# Reading an antibody interface on HsdS, one replacement at a time

Target, HsdS protein from Helicobacter pylori: MSEWQTFCLKDLGKIVGGATPPTNNPKNYGNKIAWITPKDLSTLQGRYIKKGSRSISRLGFKSCSCALLPKHAILFSSRAPIGYVAIAKKRLCTNQGFKSIIPNKKIYFEFLYYLLKYHKDNISNIGGGTTFKKFQGLL

Starting design, an antibody Fv with a heavy chain (HC) and a light chain (LC): VH: EVKLVESGEGLVKPGGSLKLSCAASGFDPLVLLQSWVRQTPEKRLDWVAYIKGNDMSKYYADTVKGRFTISRDNARNTLYLQMSSLKSEDTAMYYCTRRIYSTKTGYIEVWGTGTTVTVSS VL: DIVMTQSQKFMSTSVGDRVSVTCKASQNVNKYVAWYQQKSGQSPKVVIYSASTRQSGVPDRFTGSGSGTDFTLTISNVQSEDLAEYFCHQRYSTSRTFGGGTKLEIK

Predicted structure:
Amino acid sequence: MSEWQTFCLKDLGKIVGGATPPTNNPKNYGNKIAWITPKDLSTLQGRYIKKGSRSISRLGFKSCSCALLPKHAILFSSRAPIGYVAIAKKRLCTNQGFKSIIPNKKIYFEFLYYLLKYHKDNISNIGGGTTFKKFQGLL
Amino acid sequence: EVKLVESGEGLVKPGGSLKLSCAASGFDPLVLLQSWVRQTPEKRLDWVAYIKGNDMSKYYADTVKGRFTISRDNARNTLYLQMSSLKSEDTAMYYCTRRIYSTKTGYIEVWGTGTTVTVSS
Amino acid sequence: DIVMTQSQKFMSTSVGDRVSVTCKASQNVNKYVAWYQQKSGQSPKVVIYSASTRQSGVPDRFTGSGSGTDFTLTISNVQSEDLAEYFCHQRYSTSRTFGGGTKLEIK
């Protein structure tokens, strides 16, 4: 009934890390799968991203522990620097500088983007096990 | 700055229909268009309809329930109010509202300039 | 619906005075009350939210107080630009009802 809501990180969605394919094999890189780094977000205009400065091949994707994020997953940079936030415009993956959130079915993904963007200092340790960090979202 | 522009004003007869639109414009990164509020000629403020930001649930004032439908087009960043079975007491200035969240204060609420709906014979 | 009652429809004041506008909720709304200022010909503007928090840009002479069912907007050292209609608004429930308004006038 109350308009005010408090959220815990574990209740927002699945937290997913990224990876970097071994750079000593150039066949790991190509034009097949969008692969995002925090640097790609530093110049982003708006809140959506669909590609970075380079992509990885299917071989590159299989060569590391990358996960393929669905459309509307929320990218959150967790290092170098902490706090860039973007919405995946299509399926893509990230390097290890991210702790991204795949929203659960009950939460609207643009609300999740807002929540992360404006509470980034309170969520800098995102992706650690169960957490009871509380965020306020006024609906 | 972000601006909210309502449109769809009109003069309609009782029983008629009208659709209002509210668009957010500018370069601002996120606008959660959320609600319609109206002000009667007597200056009373009545809430009309509201979309919860987190789960997109829709809520209506009892006086409009079943007659009005709030909807949102996220691709166009546009909020709508479809009005039907209009009554003379629906005559008002209609405002859309939204929230802009701030890390210090929680949020700032912004209202548009309003669009007029007149229901009379 | 939660009824928000502003018992004074009109209040007269003079520049420099202190005035208090009251609002009663028909049930407990915690601190989820906002105060709006509406000047002639303009859209309403939030001046206080969460019962006592000033909106950015609102002068210190505006203070809000209360929780539960009884809420007060106080304007100290009233200025001519403060002459407006003031509405309380509850955000506790999804019904989001408003008070009937209190018009602040000179004399």

Every structure and every binding outcome described here comes from computation; none has been measured in a laboratory. Residues are numbered sequentially along each chain as shown, not by an antibody numbering scheme.

## The site

HsdS is the subunit that gives type I restriction-modification systems their DNA sequence specificity. The patch of it considered here is largely greasy and aromatic. Target F111, Y114 and Y118 lie on helices, F7 and F135 on strands, and Y108 and L139 in loops. Charged target residues sit among them: E3, R47, K106, E110 and K117.

In the starting model, HC L30 in CDR-H1 packs against target R47, Y113 and Y114. HC N54 in CDR-H2 pairs backbone to backbone with target Y108 and lies against F111 and L139. In CDR-H3, HC R99 forms a salt bridge with target E3, HC Y101 packs on Y114, Y118 and L138, and HC Y107 packs on W4 and L138. The light chain adds a second salt bridge to target E3, from LC R96.

## The CDR-H3 loop

Step 1 takes the starting design and makes the replacement Y107G in HC. A large aromatic side chain in CDR-H3 gives way to a residue with no side chain at all. What happens to predicted binding?

Prediction: the replacement is predicted to improve binding, and Y107G is carried forward. HC Y107 packed on target W4 and L138, while G107 only grazes L138. The whole pose shifts, and HC L30 now reaches target F111 and F135, with HC L32 also meeting F135. Some contacts are lost, including HC K52 on target L139. A plausible inference is that removing the bulk lets the binder settle differently, with its leucines against the target's aromatic residues.

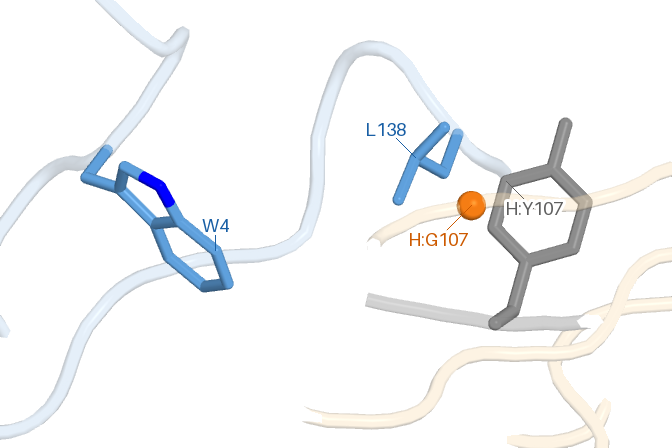
Close-up of HC Y107G with target W4 and L138; the old side chain is gray, the new one orange and the target's residues blue. Here and below, any dashes link polar atoms that lie close in one sampled model; the discussion ignores those that don't recur across predictions.

## The CDR-H2 loop at positions 53 and 54

Step 2 makes the replacement N54F in HC, in CDR-H2. A small polar side chain becomes a large, greasy aromatic one. Is that a good trade here?

Prediction: the modelled interaction gets stronger, and N54F joins Y107G in the best design so far. N54 packed on target F111 and L139; F54 packs on both and adds F7, L12 and I107. The backbone pairing with target Y108 survives. The likely reason is that a greasy ring suits a greasy pocket better than a polar amide does. The pose moves again, and HC D28 gains a backbone H-bond to target Y118.

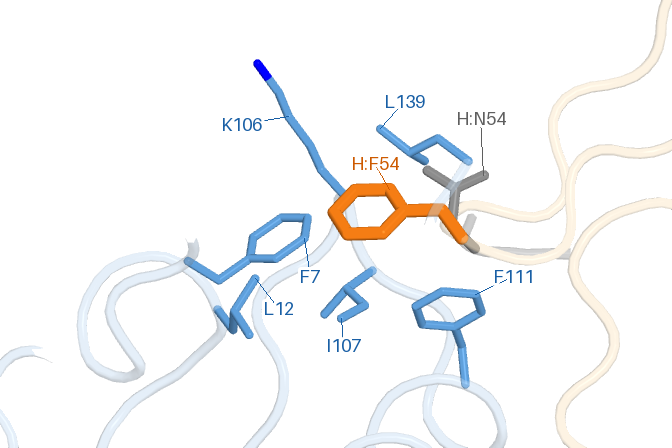
Close-up of HC N54F with target F7, L12, K106, I107, F111 and L139.

Step 3 makes two replacements in HC at once, G53T/F54T. Two threonines, small and partly polar, now sit side by side in CDR-H2. How does the pair compare with the best design so far?

Prediction: computed binding goes down by a large margin, so neither replacement is kept. T54 holds the backbone pairing with target Y108 but packs only on F111, where F54 also covered F7, L12, I107 and L139. T53, like G53, makes only slight contact with Y108 and F111. HC D28 also loses its salt bridge with target R47 and its H-bonds to Y114 and Y118. Lost greasy surface at position 54 is a reasonable explanation, but this step cannot divide the blame between the two positions.

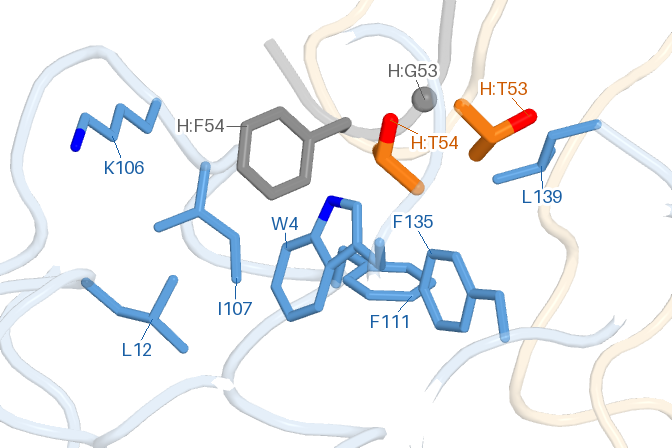
Close-up of HC G53T/F54T with target W4, L12, K106, I107, F111, F135 and L139.

Step 4 makes F54T alone in HC, leaving G53 in place. How much of the effect belongs to position 54?

Prediction: a plain predicted loss, though not the large one seen with the pair, and F54 stays. T54 keeps target Y108, F111 and L139 but gives up F7, L12 and I107. The salt bridge between HC R99 and target E3 also disappears, while HC L30 gains F135. Tested by itself, the smaller and more polar side chain is predicted to cost binding, probably because it fills less of the greasy pocket. The gap between the two steps hints that T53 adds a cost of its own.

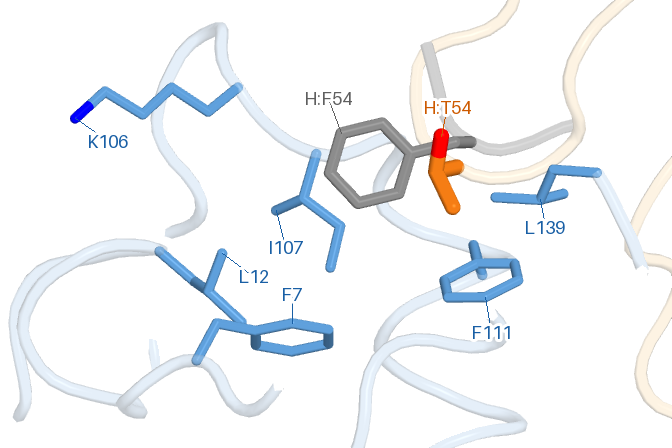
Close-up of HC F54T with target F7, L12, K106, I107, F111 and L139.

## CDR-H1 and the light chain's CDR-L2

Step 5 makes the replacement L30R in HC. In CDR-H1, a greasy side chain is exchanged for a long, positively charged one. Does the site accept the charge?

Prediction: the replacement is predicted to impair binding, and L30 is retained. L30 packed on target F111, Y114 and Y118, and R30 keeps only Y118. HC D28 loses its salt bridge with target R47 and its contacts with Y114, while LC R96 gains an H-bond to the backbone of G137. The simplest inference is that arginine is a poor substitute for leucine among these aromatic residues.

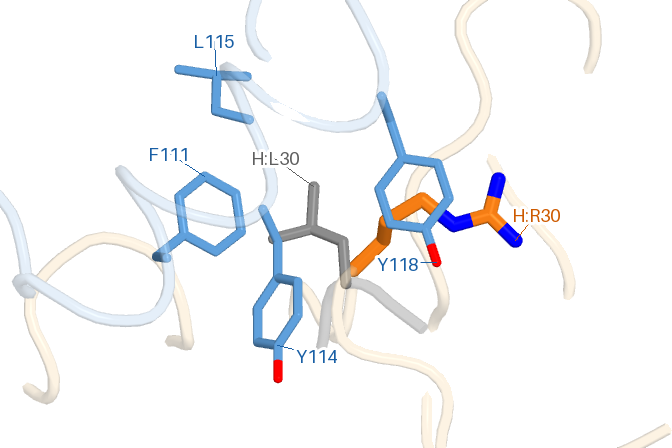
Close-up of HC L30R with target F111, Y114, L115 and Y118.

Step 6 touches both chains, with HC P29Y in CDR-H1 and LC S50F in CDR-L2. Each brings in an aromatic ring. What do two new rings do together?

Prediction: computed binding goes up, and both replacements enter the best design so far. HC Y29 has the same slight contact with target Y114 and Y118 as P29 had. LC S50 had no steady contact, whereas F50 packs on G137. Elsewhere, HC D28 gains a salt bridge with target K117, and the one between HC R99 and E3 is lost. The new contact makes F50 the more visible contributor, but the replacements came together, so the credit remains unassigned.

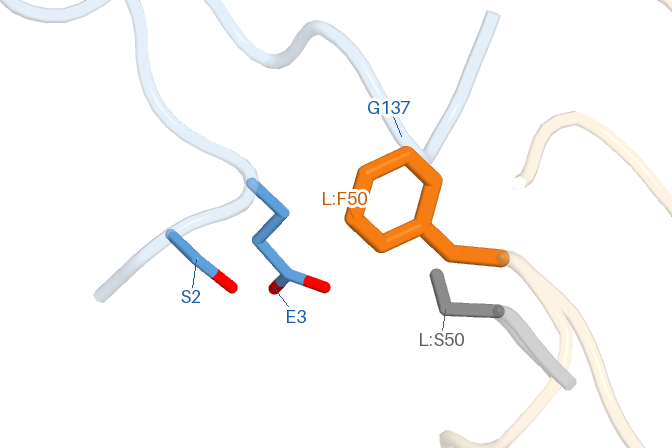
Close-up of LC S50F with target S2, E3 and G137.

Step 7 makes Y29D/L32I in HC. One CDR-H1 position swaps an aromatic ring for a negative charge, and the other swaps leucine for its close relative isoleucine. Does predicted binding move?

Prediction: it stays about level, and the best design so far is unchanged. D29 makes the same slight contact with target Y114 and Y118 as Y29 did. I32 keeps F111, L138 and L139 but loses F135. A likely reason for the small effect is that position 29 contributes little contact and isoleucine is nearly as greasy as leucine.

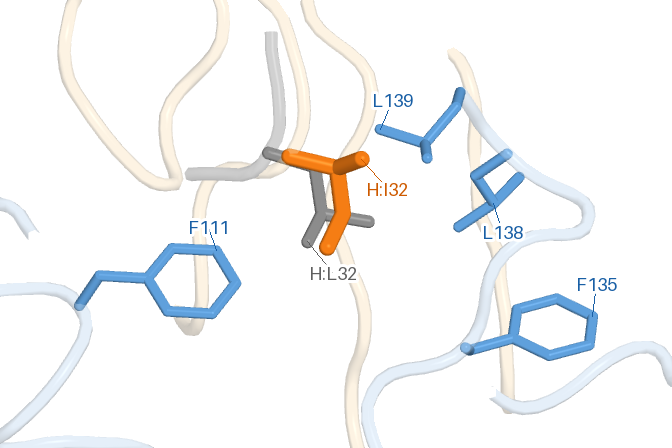
Close-up of HC L32I with target F111, F135, L138 and L139.

## CDR-H2 position 55 and the rest of CDR-H1

Step 8 makes the replacement D55E in HC. The negative charge in CDR-H2 is kept, on a side chain one carbon longer. Is so small a change noticed?

Prediction: a large predicted loss, and D55 stays. D55 only brushes target K106, I107 and Y108, and E55 only brushes K106. Farther away, HC N74 loses its H-bond to target E110, HC D28 loses its H-bond to Y114, and HC Y101 no longer packs on Y118. The direct contacts are too slight to explain so large a drop. Keeping the charge is evidently not enough.

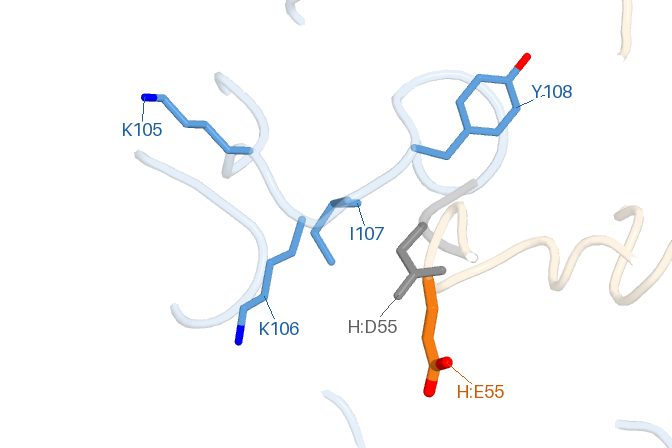
Close-up of HC D55E with target K105, K106, I107 and Y108.

Step 9 makes the replacement Q34M in HC, at the far end of CDR-H1. A polar side chain becomes a greasy one of similar length. Does the target register it?

Prediction: no real change, so Q34 remains. Neither residue has a steady contact with the target, which fits the flat result.

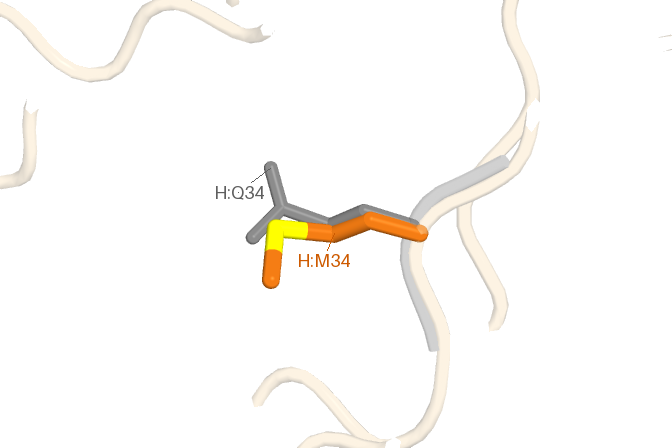
Close-up of HC Q34M, with no target residue close enough to be drawn.

Step 10 returns to position 55 in HC with D55M. This time the charge goes and a greasy side chain arrives. How does methionine fare where aspartate sat?

Prediction: the modelled interaction gets much weaker, and D55 is kept again. M55 actually packs on target K106, more contact than D55 had there, while HC R72 loses its H-bond to Y108. The added contact plainly does not pay, and the contact changes do not fully account for the size of the loss. Both replacements tried here are longer than aspartate, so size may matter, but that is only a guess.

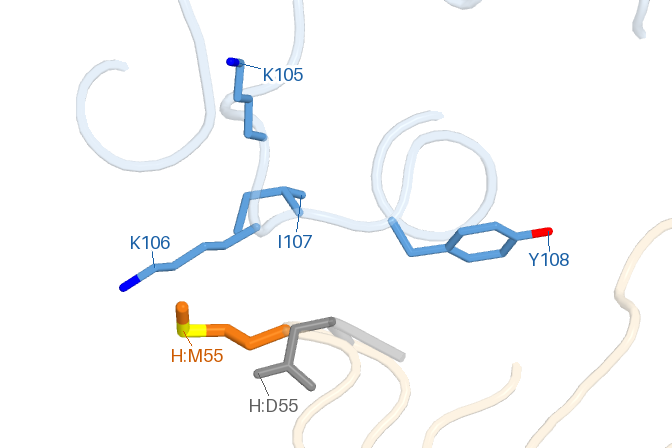
Close-up of HC D55M with target K105, K106, I107 and Y108.

Step 11 makes the replacement L33F in HC, within CDR-H1. One greasy side chain is traded for a larger, aromatic one. Is there anything to gain?

Prediction: binding is computed to be about the same, and L33 stays. L33 had no steady contact, while F33 packs on target L139. Against that, LC R96 loses its H-bond to the backbone of L139. The gain and the loss may roughly cancel.

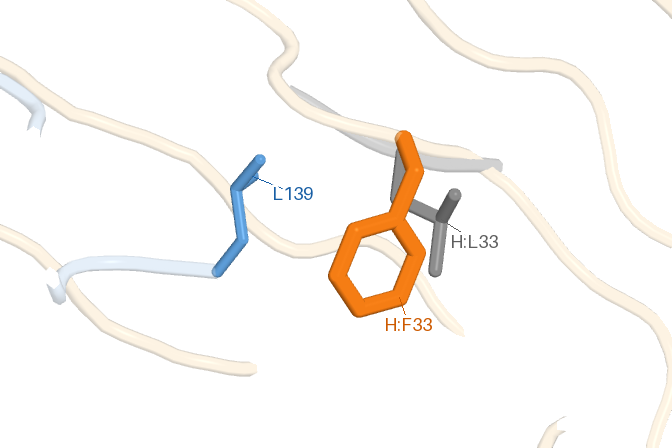
Close-up of HC L33F with target L139.

Step 12 makes L32I alone in HC, without any change at position 29. Does isoleucine behave differently by itself?

Prediction: again there is no meaningful difference, and L32 is kept. I32 holds target F135, L138 and L139 and gives up F111. The two side chains are alike in size and greasiness, which probably explains the tie.

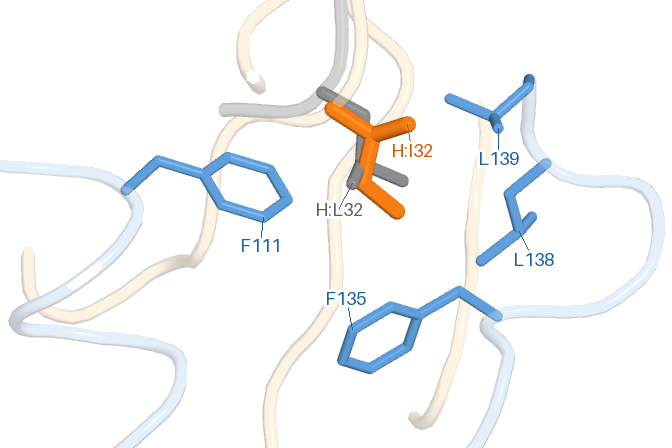
Close-up of HC L32I with target F111, F135, L138 and L139.

## Where CDR-H1 meets CDR-H2

Step 13 makes Y29R/G53Q in HC. A positive charge enters CDR-H1, and a long polar side chain replaces glycine in CDR-H2. What is the combined effect?

Prediction: the pair is predicted to impair binding, and neither replacement is carried forward. R29 slightly touches target Y114 but no longer Y118, and Q53 touches Y108 and F111 as lightly as G53 did. HC R72 gains a salt bridge with target E110, yet HC Y101 loses F135 and LC Y49 loses L138. The extra bulk at position 53 may be a burden, but the pair does not separate the two effects.

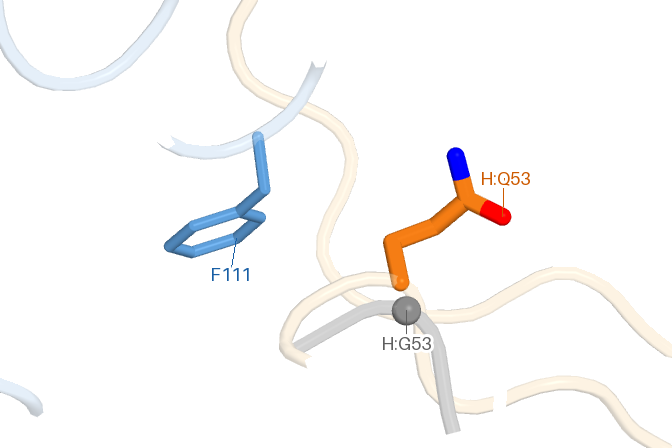
Close-up of HC G53Q with target F111.

Step 14 makes G53R alone in HC. Glycine gives way to a long, positively charged side chain. Can position 53 carry it?

Prediction: computed binding goes down, and G53 stays. R53 does pack on target F111, which G53 barely met. However, HC D28 loses both its H-bond to target Y114 and its salt bridge with K117, and HC R72 loses its H-bond to Y108. It seems that a large side chain here costs more than its own contact returns.

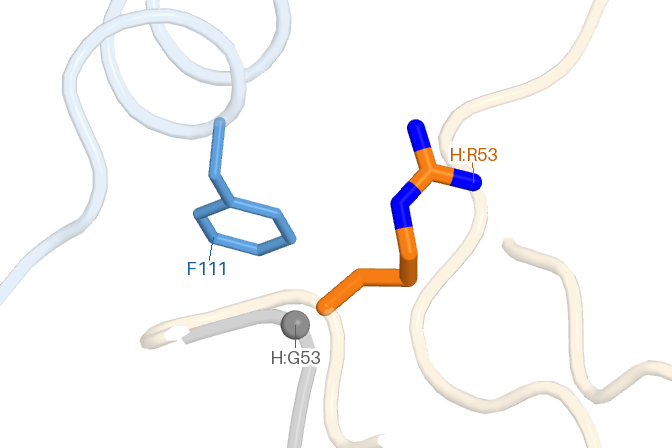
Close-up of HC G53R with target F111.

## What this target wants from a binder

The best design overall is the one reached at step 6, carrying HC P29Y, N54F and Y107G with LC S50F. It is predicted to bind far better than the starting design.

Final design: VH: EVKLVESGEGLVKPGGSLKLSCAASGFDYLVLLQSWVRQTPEKRLDWVAYIKGFDMSKYYADTVKGRFTISRDNARNTLYLQMSSLKSEDTAMYYCTRRIYSTKTGGIEVWGTGTTVTVSS VL: DIVMTQSQKFMSTSVGDRVSVTCKASQNVNKYVAWYQQKSGQSPKVVIYFASTRQSGVPDRFTGSGSGTDFTLTISNVQSEDLAEYFCHQRYSTSRTFGGGTKLEIK

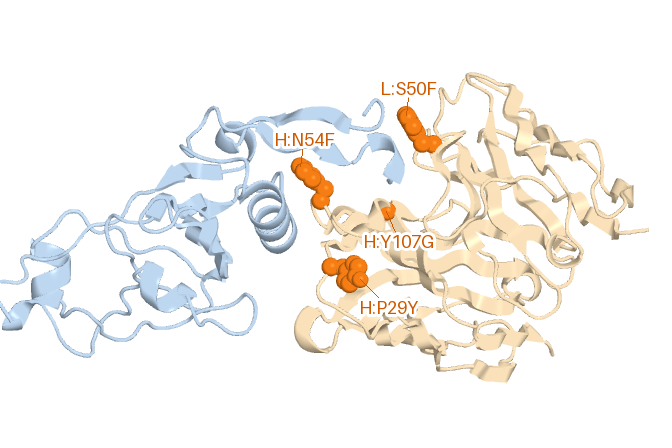
The whole final complex, with the target pale blue, the binder pale orange and the side chains that differ from the start shown as orange spheres.

The predictions favor greasy side chains against the target's aromatic patch. HC position 54 is the clearest case: phenylalanine is preferred to both asparagine and threonine, and in the final model it packs on target F7, K106, I107 and F111. HC position 30 favors leucine over arginine, the only alternative tried. HC position 32 also meets the patch, and leucine and isoleucine serve it equally well.

Other positions are better left small or unchanged. At HC position 107, glycine is favored over tyrosine. HC G53 is best kept: arginine alone is predicted to hurt, and threonine and glutamine appear only in pairs that also lose. HC D55 deserves the most care, since glutamate and methionine both bring large predicted losses that the contacts do not explain.

Polar partners frame the greasy center. In the final model HC D28 bonds to target Y114 and K117, HC R72 to Y108 and HC N74 to E110, though none of these binder residues was itself varied. The salt bridge to target E3 from HC R99 looks dispensable, as it is absent from the final model.

Some questions stay open. LC F50 adds contact with target G137, but its benefit was never separated from that of HC Y29. Position 29 seems tolerant, since aspartate there, alongside L32I, changed little. HC positions 33 and 34 also appear neutral to the replacements tried. The main thing to avoid is a bulky or charged side chain added for one extra contact when it disturbs the contacts around it.